The target is the Transglycosylase SLT domain-containing protein.

Target sequence: MDQLLTLPISPRDFVDKIVAPALALLPDAMDTPQARVMLTAIALQESALNARRQMPTGPARGLLQFEEGTRASRGGVWGVYLHEASRFWLDRLCRARGVPFAPREIWSALETDDVLAAGVARLLLFTDPRRLPAIHDTNGAWDLYARTWRPGKPHPTKWPDNHRRARQAAGVTDQP

Starting binder: MDKEEVYEALAEIKLKIQMIRSQLNDIDDEEDKEFEKLSKEIDKMAREVLKELGIDLDKIEEE

The two are predicted to dock like this:
């Protein structure tokens, strides 16, 4: 019986109890300090680790605030589902989490499965053909976030602090 | 090799490209663009194999 962590979730608990288990369901090469920092910074930016639905309303779900997206937009869950290589790993992740391999089903599950949400988010980053930014590259991290999440209200002034907090949470132990 | 195995191999190759890129210290912008180009070529090959498996990513219906 998996239980959701009580909101708000600390950045350290997010790394240790959500990101690490999610990355363990993906190939070892996807678990890097850069990936852990990116996922944590995005979660802080998108939900402050304090919401699993878009507030006060909207289509985004889970701590990483994924939209379902559409086939045409290739955003959100649809973007991962339609990307040639990410699709393969998404199918395996869905099997590991017991979620049907369909964008609506995946999107619906994000509200109640934080590990799935972090795993899907890691695969969205994998759809981008560029390297993950270095752990200290705050501007490069913003550029990747903006390209992949496509936030409607980007709030760039919050990003340096959220990235710093993510580095602290992930960099304290230098864990794989 | 059957087509599903080829698709899996292509997904693994893309992952290995990313691993190699992250391990290289002295790669300049032009060299990094070559890795990006290779990664995109692998994606194209995977798309072609998926079509042979009956999966056309451009034509999947939304439900």
């Amino acid at each position: 019986m998996d239980q959701l962590l009580t909101l708000p979730i600390s950045p350290r608990d997010f790394v240790d109890k959500i990101v690490a288990p999610a990355l363990a369901l993906l190939p070892d090469a996807m678990d890097t300090p850069q990936a852990r920092v990116m996922l944590t910074a995005i979660a802080l930016q998108e939900s402050a680790l304090n919401a699993r639905r878009q507030m006060p309303t909207g289509p985004a779900r889970g701590l990483l605030q994924f939209e379902e997206g559409t086939r045409a937009s290739r955003g959100g869950v649809w973007g991962v589902y339609l990307h040639e290589a990410s699709r393969f790993w998404l199918d395996r992740l869905c099997r590991a989490r017991g979620v049907p391999f369909a964008p609506r089903e995946i999107w619906s599950a994000l509200e109640t499965d934080d590990v799935l949400a972090a795993g899907v988010a890691r695969l969205l980053l994998f759809t981008d053909p560029r390297r993950l930014p270095a752990i200290h590259d705050t501007n490069g991290a913003w550029d990747l976030y903006a390209r992949t999440w496509r936030p409607g209200k980007p709030h760039p002034t919050k990003w340096p602090d959220n990235h710093r907090r993510a580095r602290q949470a992930a960099g304290v132990t230098d864990q794989p | 090799m059957d087509k599903e195995e080829v698709y899996e191999a292509l997904a693994e190759i893309k992952l290995k490209i990313q691993m190699i890129r992250s391990q290289l210290n002295d790669i300049d912008d032009e060299e990094d663009k070559e890795f990006e180009k290779l990664s995109k070529e692998i994606d194209k090959m995977a798309r072609e194999v998926l079509k042979e498996l009956g999966i056309d990513l451009d034509k999947i219906e939304e439900e």

All structures and binding outcomes here are computed predictions, not assay results.

The first mutant changes the binder's Glu8 to Asp and Lys14 to Tyr in helix 1, and Glu36 to Asp in helix 2. Glu8 lies against target Phe88 and Glu36 against target Pro129, while Lys14 hydrogen-bonds to target His83 and touches Ala85 and Phe126. According to the prediction, this mutant binds far worse than the starting binder, which remains the working design. It cannot be placed reliably on the target. The shorter acids may fall short, or the tyrosine may crowd its site.

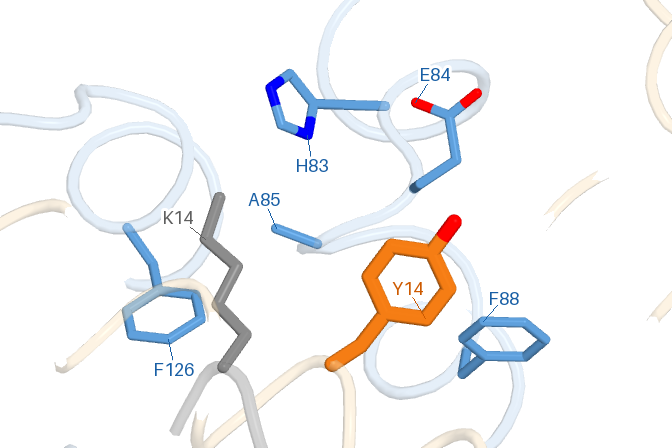
Lys14 to Tyr near target His83, Ala85 and Phe126, with the old side chain gray, the new one orange and target residues blue. The close-ups each come from a single predicted structure, whose polar contacts are dashed; the text counts only contacts that most of the models share.

Next come Arg47 to Ala in helix 2 and Asp58 to Asn in the binder's tail. They start out in salt bridges with target Glu84 and Arg74, respectively. Incorporating the pair is predicted to reduce affinity, so it is dropped. Both positions still touch the target, but neutral side chains cannot form salt bridges, which probably explains the loss.

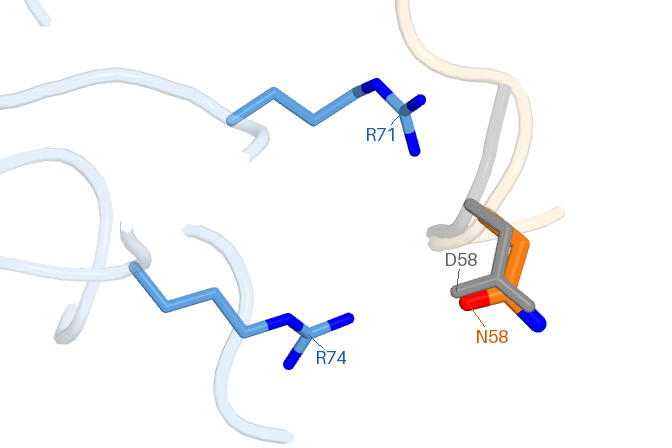
Asp58 to Asn beside target Arg71 and Arg74.

Another mutant combines Leu15 to Gly, Arg47 to Ser and Ile60 to Val. Leu15 covers target Pro27, Ala29 and Met30, Arg47 pairs with target Glu84, and Ile60 rests on target Trp78 and Tyr81. The binder's modelled hold is weaker, and the working design stays. Glycine leaves the nonpolar patch largely uncovered, serine gives up the salt bridge, and valine shifts to target Leu82. Any of these could contribute.

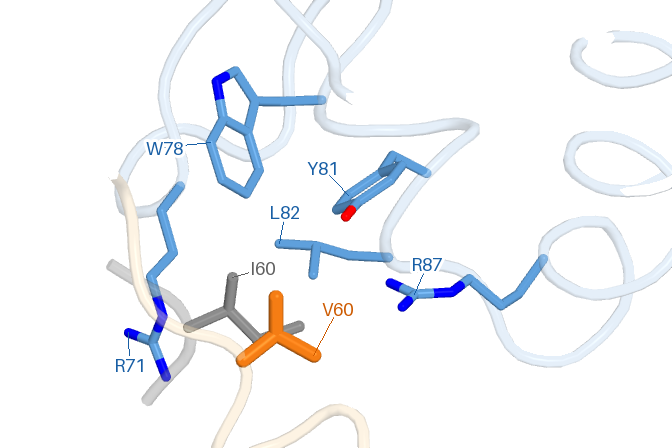
Ile60 to Val among target Arg71, Trp78, Tyr81 and Leu82.

Lys14 to His and Ile60 to Glu replace the binder's hydrogen-bond partner for target His83 and its contact with target Trp78 and Tyr81. The prediction has this mutant binding better, and it becomes the working design. His14 keeps target Ala85 and Phe126 without the hydrogen bond, Glu60 only grazes target Arg71, and the backbone of binder Leu57 gains a hydrogen bond to target Arg74. With several contacts lost, the gain has no clear explanation.

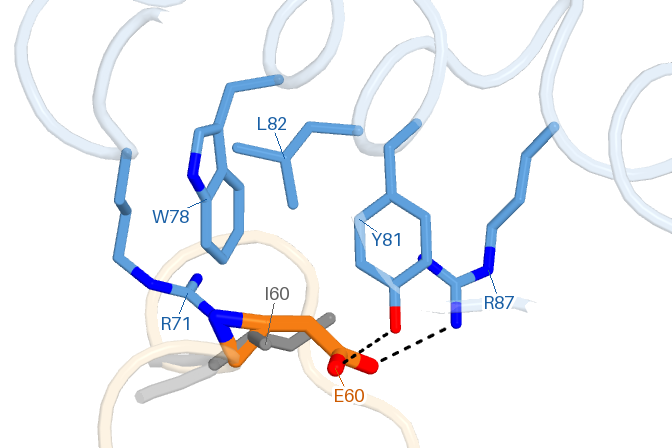
Ile60 to Glu among target Arg71, Trp78, Tyr81 and Leu82.

Arg21 to Gly and Arg47 to Val alter one arginine in each binder helix. Arg21 hydrogen-bonds to the backbone of target Pro129 and lies along Arg130 and Arg131, while Arg47 pairs with target Glu84. Introducing both is expected to cut affinity sharply, and neither is kept. Gly21 makes only a backbone hydrogen bond to target Arg131, and Val47 has no charge to offer Glu84. Both residues also favor helices less than arginine, which may add to the cost.

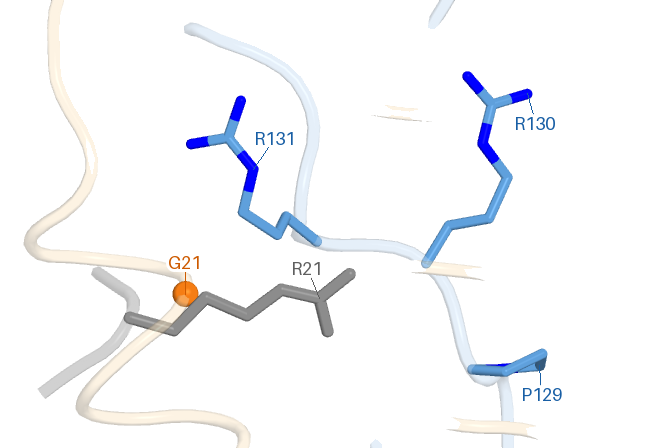
Arg21 to Gly beside target Pro129, Arg130 and Arg131.

The next mutations are Glu8 to Met, Gln18 to Leu and Glu36 to Leu. The old residues touch target Phe88, Phe126 and Pro129, respectively, and Glu8 now also forms a salt bridge with target Arg92. In this mutant the computed hold is much weaker, so the working design stands. The new side chains keep their nonpolar partners, but the salt bridge disappears and binder His14 and Leu15 each lose a contact. Extra hydrophobicity apparently does not compensate.

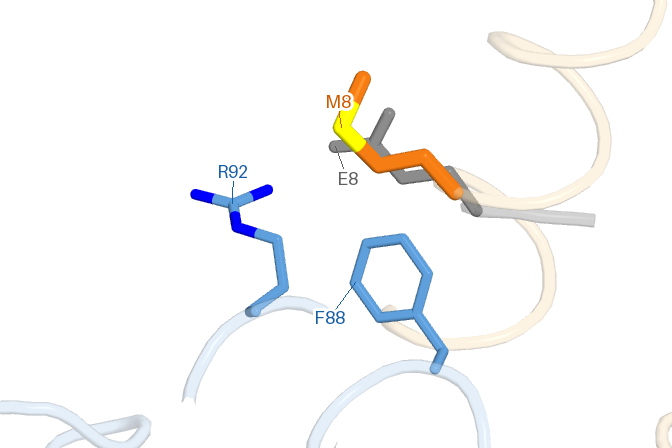
Glu8 to Met near target Phe88 and Arg92.

Ser22 to Asn changes a helix 1 residue with no stable target contact. It comes with Arg47 to Lys, where the arginine pairs with target Glu84 but also sits near target Arg74. This mutant is predicted to bind better, and both mutations join the working design. Asn22 brushes target Arg131, while Lys47 keeps the salt bridge without the close approach to Arg74. Lysine plausibly preserves the attraction that Ala, Ser and Val lacked while easing repulsion, though Asn22 may share the credit.

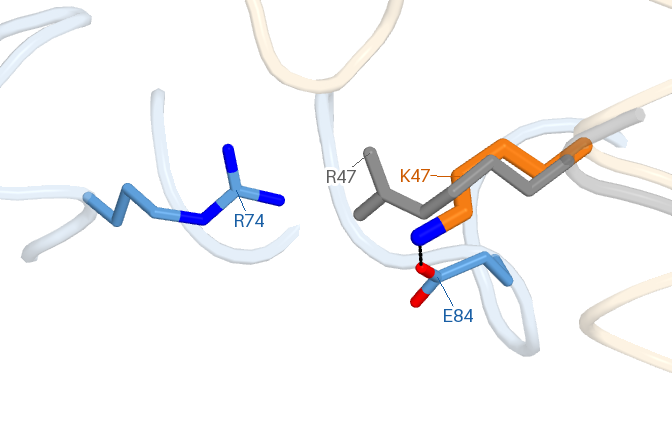
Arg47 to Lys near target Arg74 and Glu84.

Arg21 to His and Gln23 to Ala both fall in helix 1. Arg21 contacts target Pro129 and Arg131, while Gln23 has no lasting partner. Incorporating them is expected to leave affinity about the same, and the working design is retained. His21 still lies against target Arg131 but loses the hydrogen bond to Pro129. That bond seems dispensable, perhaps because two positive charges are no longer side by side.

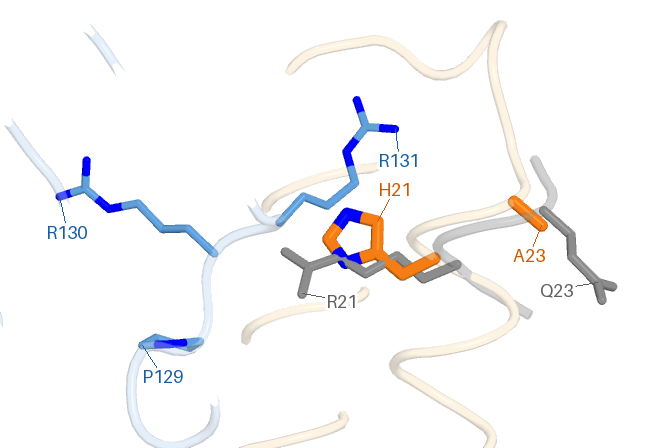
Arg21 to His and Gln23 to Ala, with target Pro129, Arg130 and Arg131.

The following mutant carries Tyr7 to Trp, Ile27 to Leu and Glu60 to Arg. Tyr7 rests on target Phe88 and hydrogen-bonds to its backbone. Ile27, between the helices, skims target Arg131, and Glu60 skims target Arg71 and Ala72. The modelled hold is stronger, and all three are carried forward. Trp7 spans target Arg87 and Phe88, while Leu27 changes little. Arg60 hydrogen-bonds to the backbone of target Ala72 and lies along Arg74, to which the backbones of binder Asp58 and Lys59 now bond. A broader ring and a better anchored tail probably outweigh the adjacent positive charges.

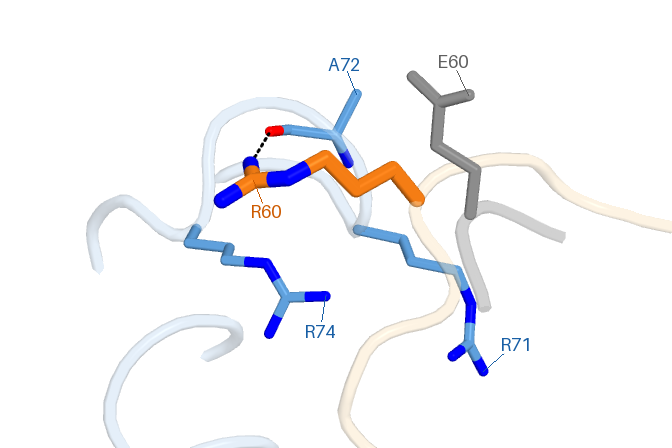
Glu60 to Arg beside target Arg71, Ala72 and Arg74.

Trp7 to Tyr reverts the residue covering target Arg87 and Phe88, and Gln23 to Asn shortens one with no regular contact. According to the prediction, this mutant binds far worse, and it is set aside. Tyr7 loses target Arg87 and hydrogen-bonds to Asp91, while the backbone of Asn23 bonds to target Arg131. The binder shifts, taking His14 off target Ala85 and Phe126. Tryptophan may help seat helix 1, although earlier working designs tolerated tyrosine and Asn23 could also matter.

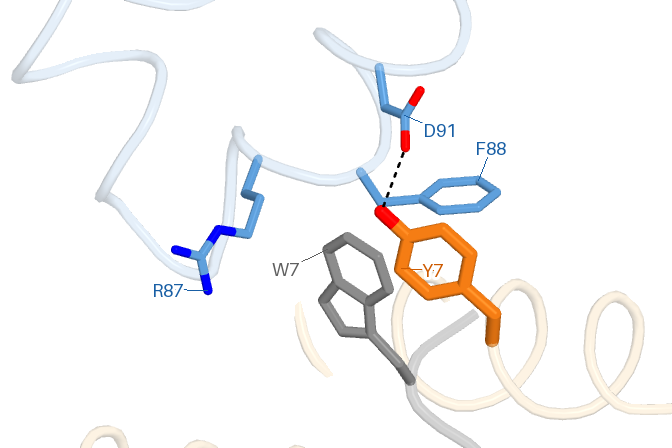
Trp7 to Tyr near target Arg87, Phe88 and Asp91.

Ala11 to Ile, Leu15 to Ile and Arg21 to Glu run along helix 1. Ala11 sits against target Phe88 and Trp89, and Leu15 now reaches target Trp89 and Phe126 as well as its original patch. Arg21 meets target Pro129 and Arg131. Incorporating these is predicted to reduce affinity greatly, so none is kept. No dependable binding arrangement emerges. Isoleucine branches next to the backbone and may fit these close-packed sites poorly, though the charge reversal could also contribute.

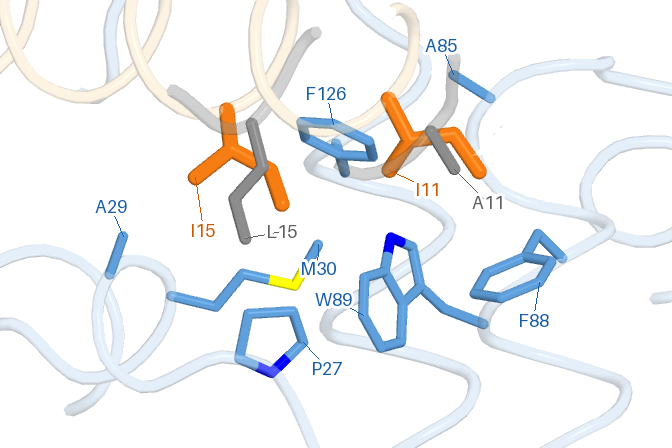
Leu15 to Ile and Ala11 to Ile facing target Pro27, Ala29, Met30, Phe88, Trp89 and Phe126.

Ala11 to Gly and Leu15 to Phe shrink the residue facing target Phe88 and Trp89 and enlarge the one between target Met30 and Phe126. The computed hold is much weaker, leaving the working design unchanged. Gly11 hardly reaches the two rings, Phe15 loses target Ala29, and the binder shifts. Both positions appear sensitive to size and shape.

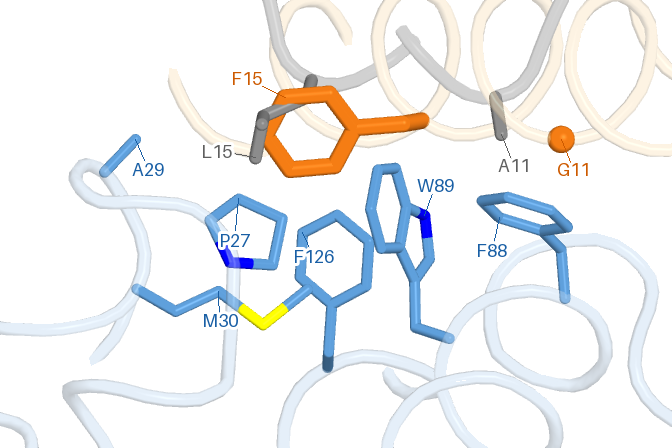
Leu15 to Phe and Ala11 to Gly facing target Pro27, Ala29, Met30, Phe88, Trp89 and Phe126.

Glu36 to Gln and Glu61 to Lys replace two binder acids, one against target Pro129 and one lightly touching target Arg71. The mutant is predicted to bind far worse and is discarded. Neither new residue holds a steady contact, and binder Glu8 loses its salt bridge to target Arg92. The added positive charge may suit this arginine-rich surface poorly.

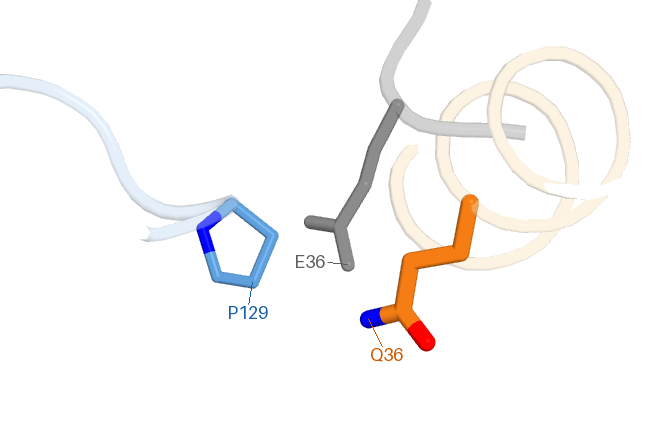
Glu36 to Gln beside target Pro129.

Glu4 to Ser, Ala11 to Val and Leu57 to Ile come next. Glu4 grazes target Arg95, Ala11 faces target Phe88 and Trp89, and Leu57 nestles against target Leu82, Glu84 and Arg87. Introducing them is expected to lower affinity steeply, and the working design stays. The model finds no convincing placement. Crowding at position 11 would fit the earlier isoleucine result, but the other mutations cannot be cleared.

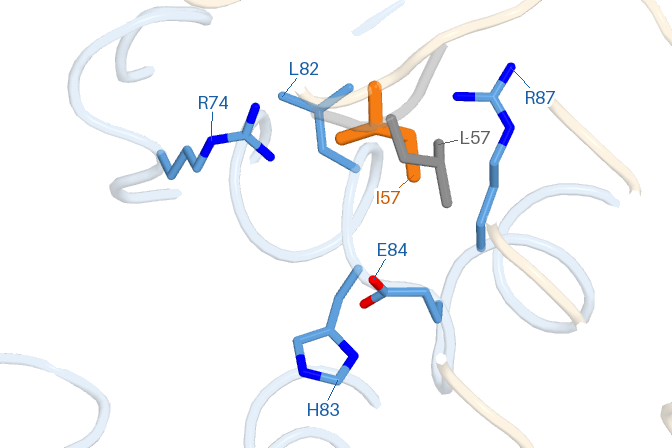
Leu57 to Ile, laid onto the earlier design's pose, near target Arg74, Leu82, Glu84 and Arg87.

Ala11 to Gln and Leu57 to Arg alter those same two packed sites, and Glu62 to Asp shortens a residue salt-bridged to target Arg71. The predicted hold is far weaker, so these are also dropped. The binder's position is again uncertain. Glutamine may be too large for the space by target Phe88 and Trp89, and Arg57 could be repelled by target Arg87.

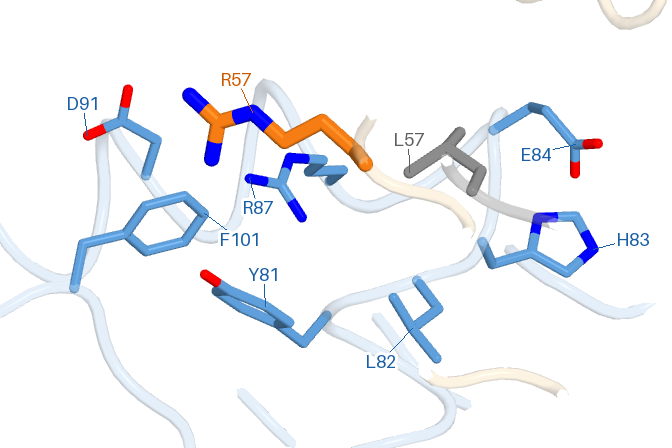
Leu57 to Arg, laid onto the earlier design's pose, near target Leu82, Glu84 and Arg87.

Leu27 to Ile, Glu36 to Met and Arg60 to Lys change residues that respectively brush target Arg131, touch target Pro129 and engage target Ala72 and Arg74. According to the prediction, this mutant binds worse, and it is not adopted. Ile27 and Met36 keep their partners, but Lys60 merely skims target Arg71, and binder Asp58 and Lys59 lose their backbone bonds to target Arg74. Arginine's reach and hydrogen bonding, more than its charge, probably secure the tail.

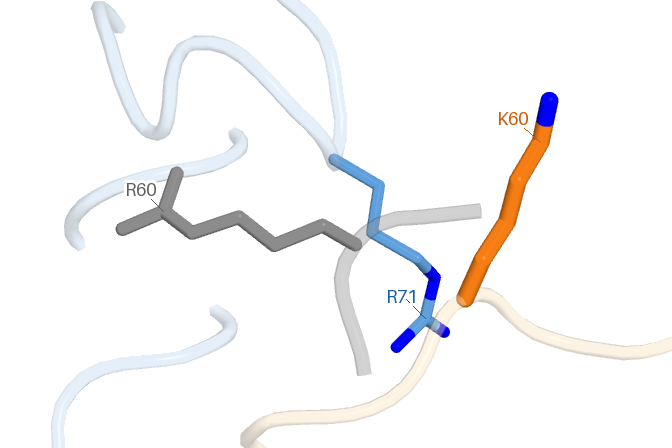
Arg60 to Lys near target Arg71, with the old binder laid onto the new pose.

The best design overall carries Tyr7 to Trp, Lys14 to His, Ser22 to Asn, Ile27 to Leu, Arg47 to Lys and Ile60 to Arg. It is predicted to bind far better than the starting binder, with a confidently modelled interface.

Final binder: MDKEEVWEALAEIHLKIQMIRNQLNDLDDEEDKEFEKLSKEIDKMAKEVLKELGIDLDKREEE

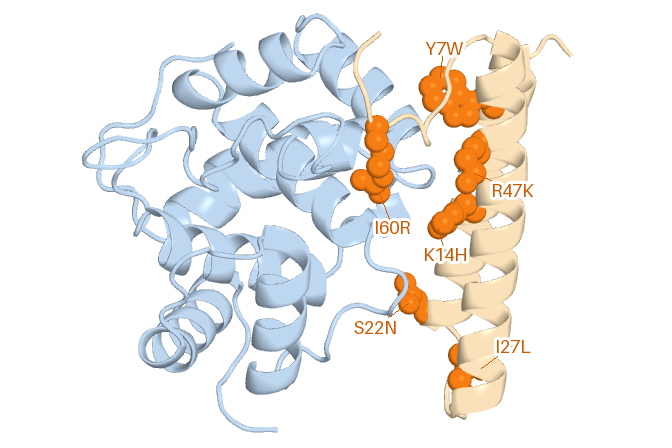
The whole final complex, with the target pale blue, the binder pale orange and side chains that differ from the start as orange spheres.

Because every mutant combines mutations, preferences at single positions are inferences. Along the binder's helix 1, the predictions favor a broad Trp7 over target Arg87 and Phe88, a small Ala11 against target Phe88 and Trp89, and His14 by target Ala85 and Phe126. Leu15 covers the neighboring nonpolar patch, and position 21 accepts Arg or His beside target Arg131.

Around this core, they favor binder Glu8, Asp32 and Glu62 opposite target Arg92, Arg131 and Arg71, Glu36 against target Pro129, and Lys47 paired with target Glu84. In the tail, they favor Leu57 against target Leu82 and Arg60 by target Ala72, with the binder's backbone bonded to target Arg74. They disfavor resizing Ala11, reshaping Leu15, removing the positive charge at position 47, and trading the binder's interface acids for neutral or positive residues.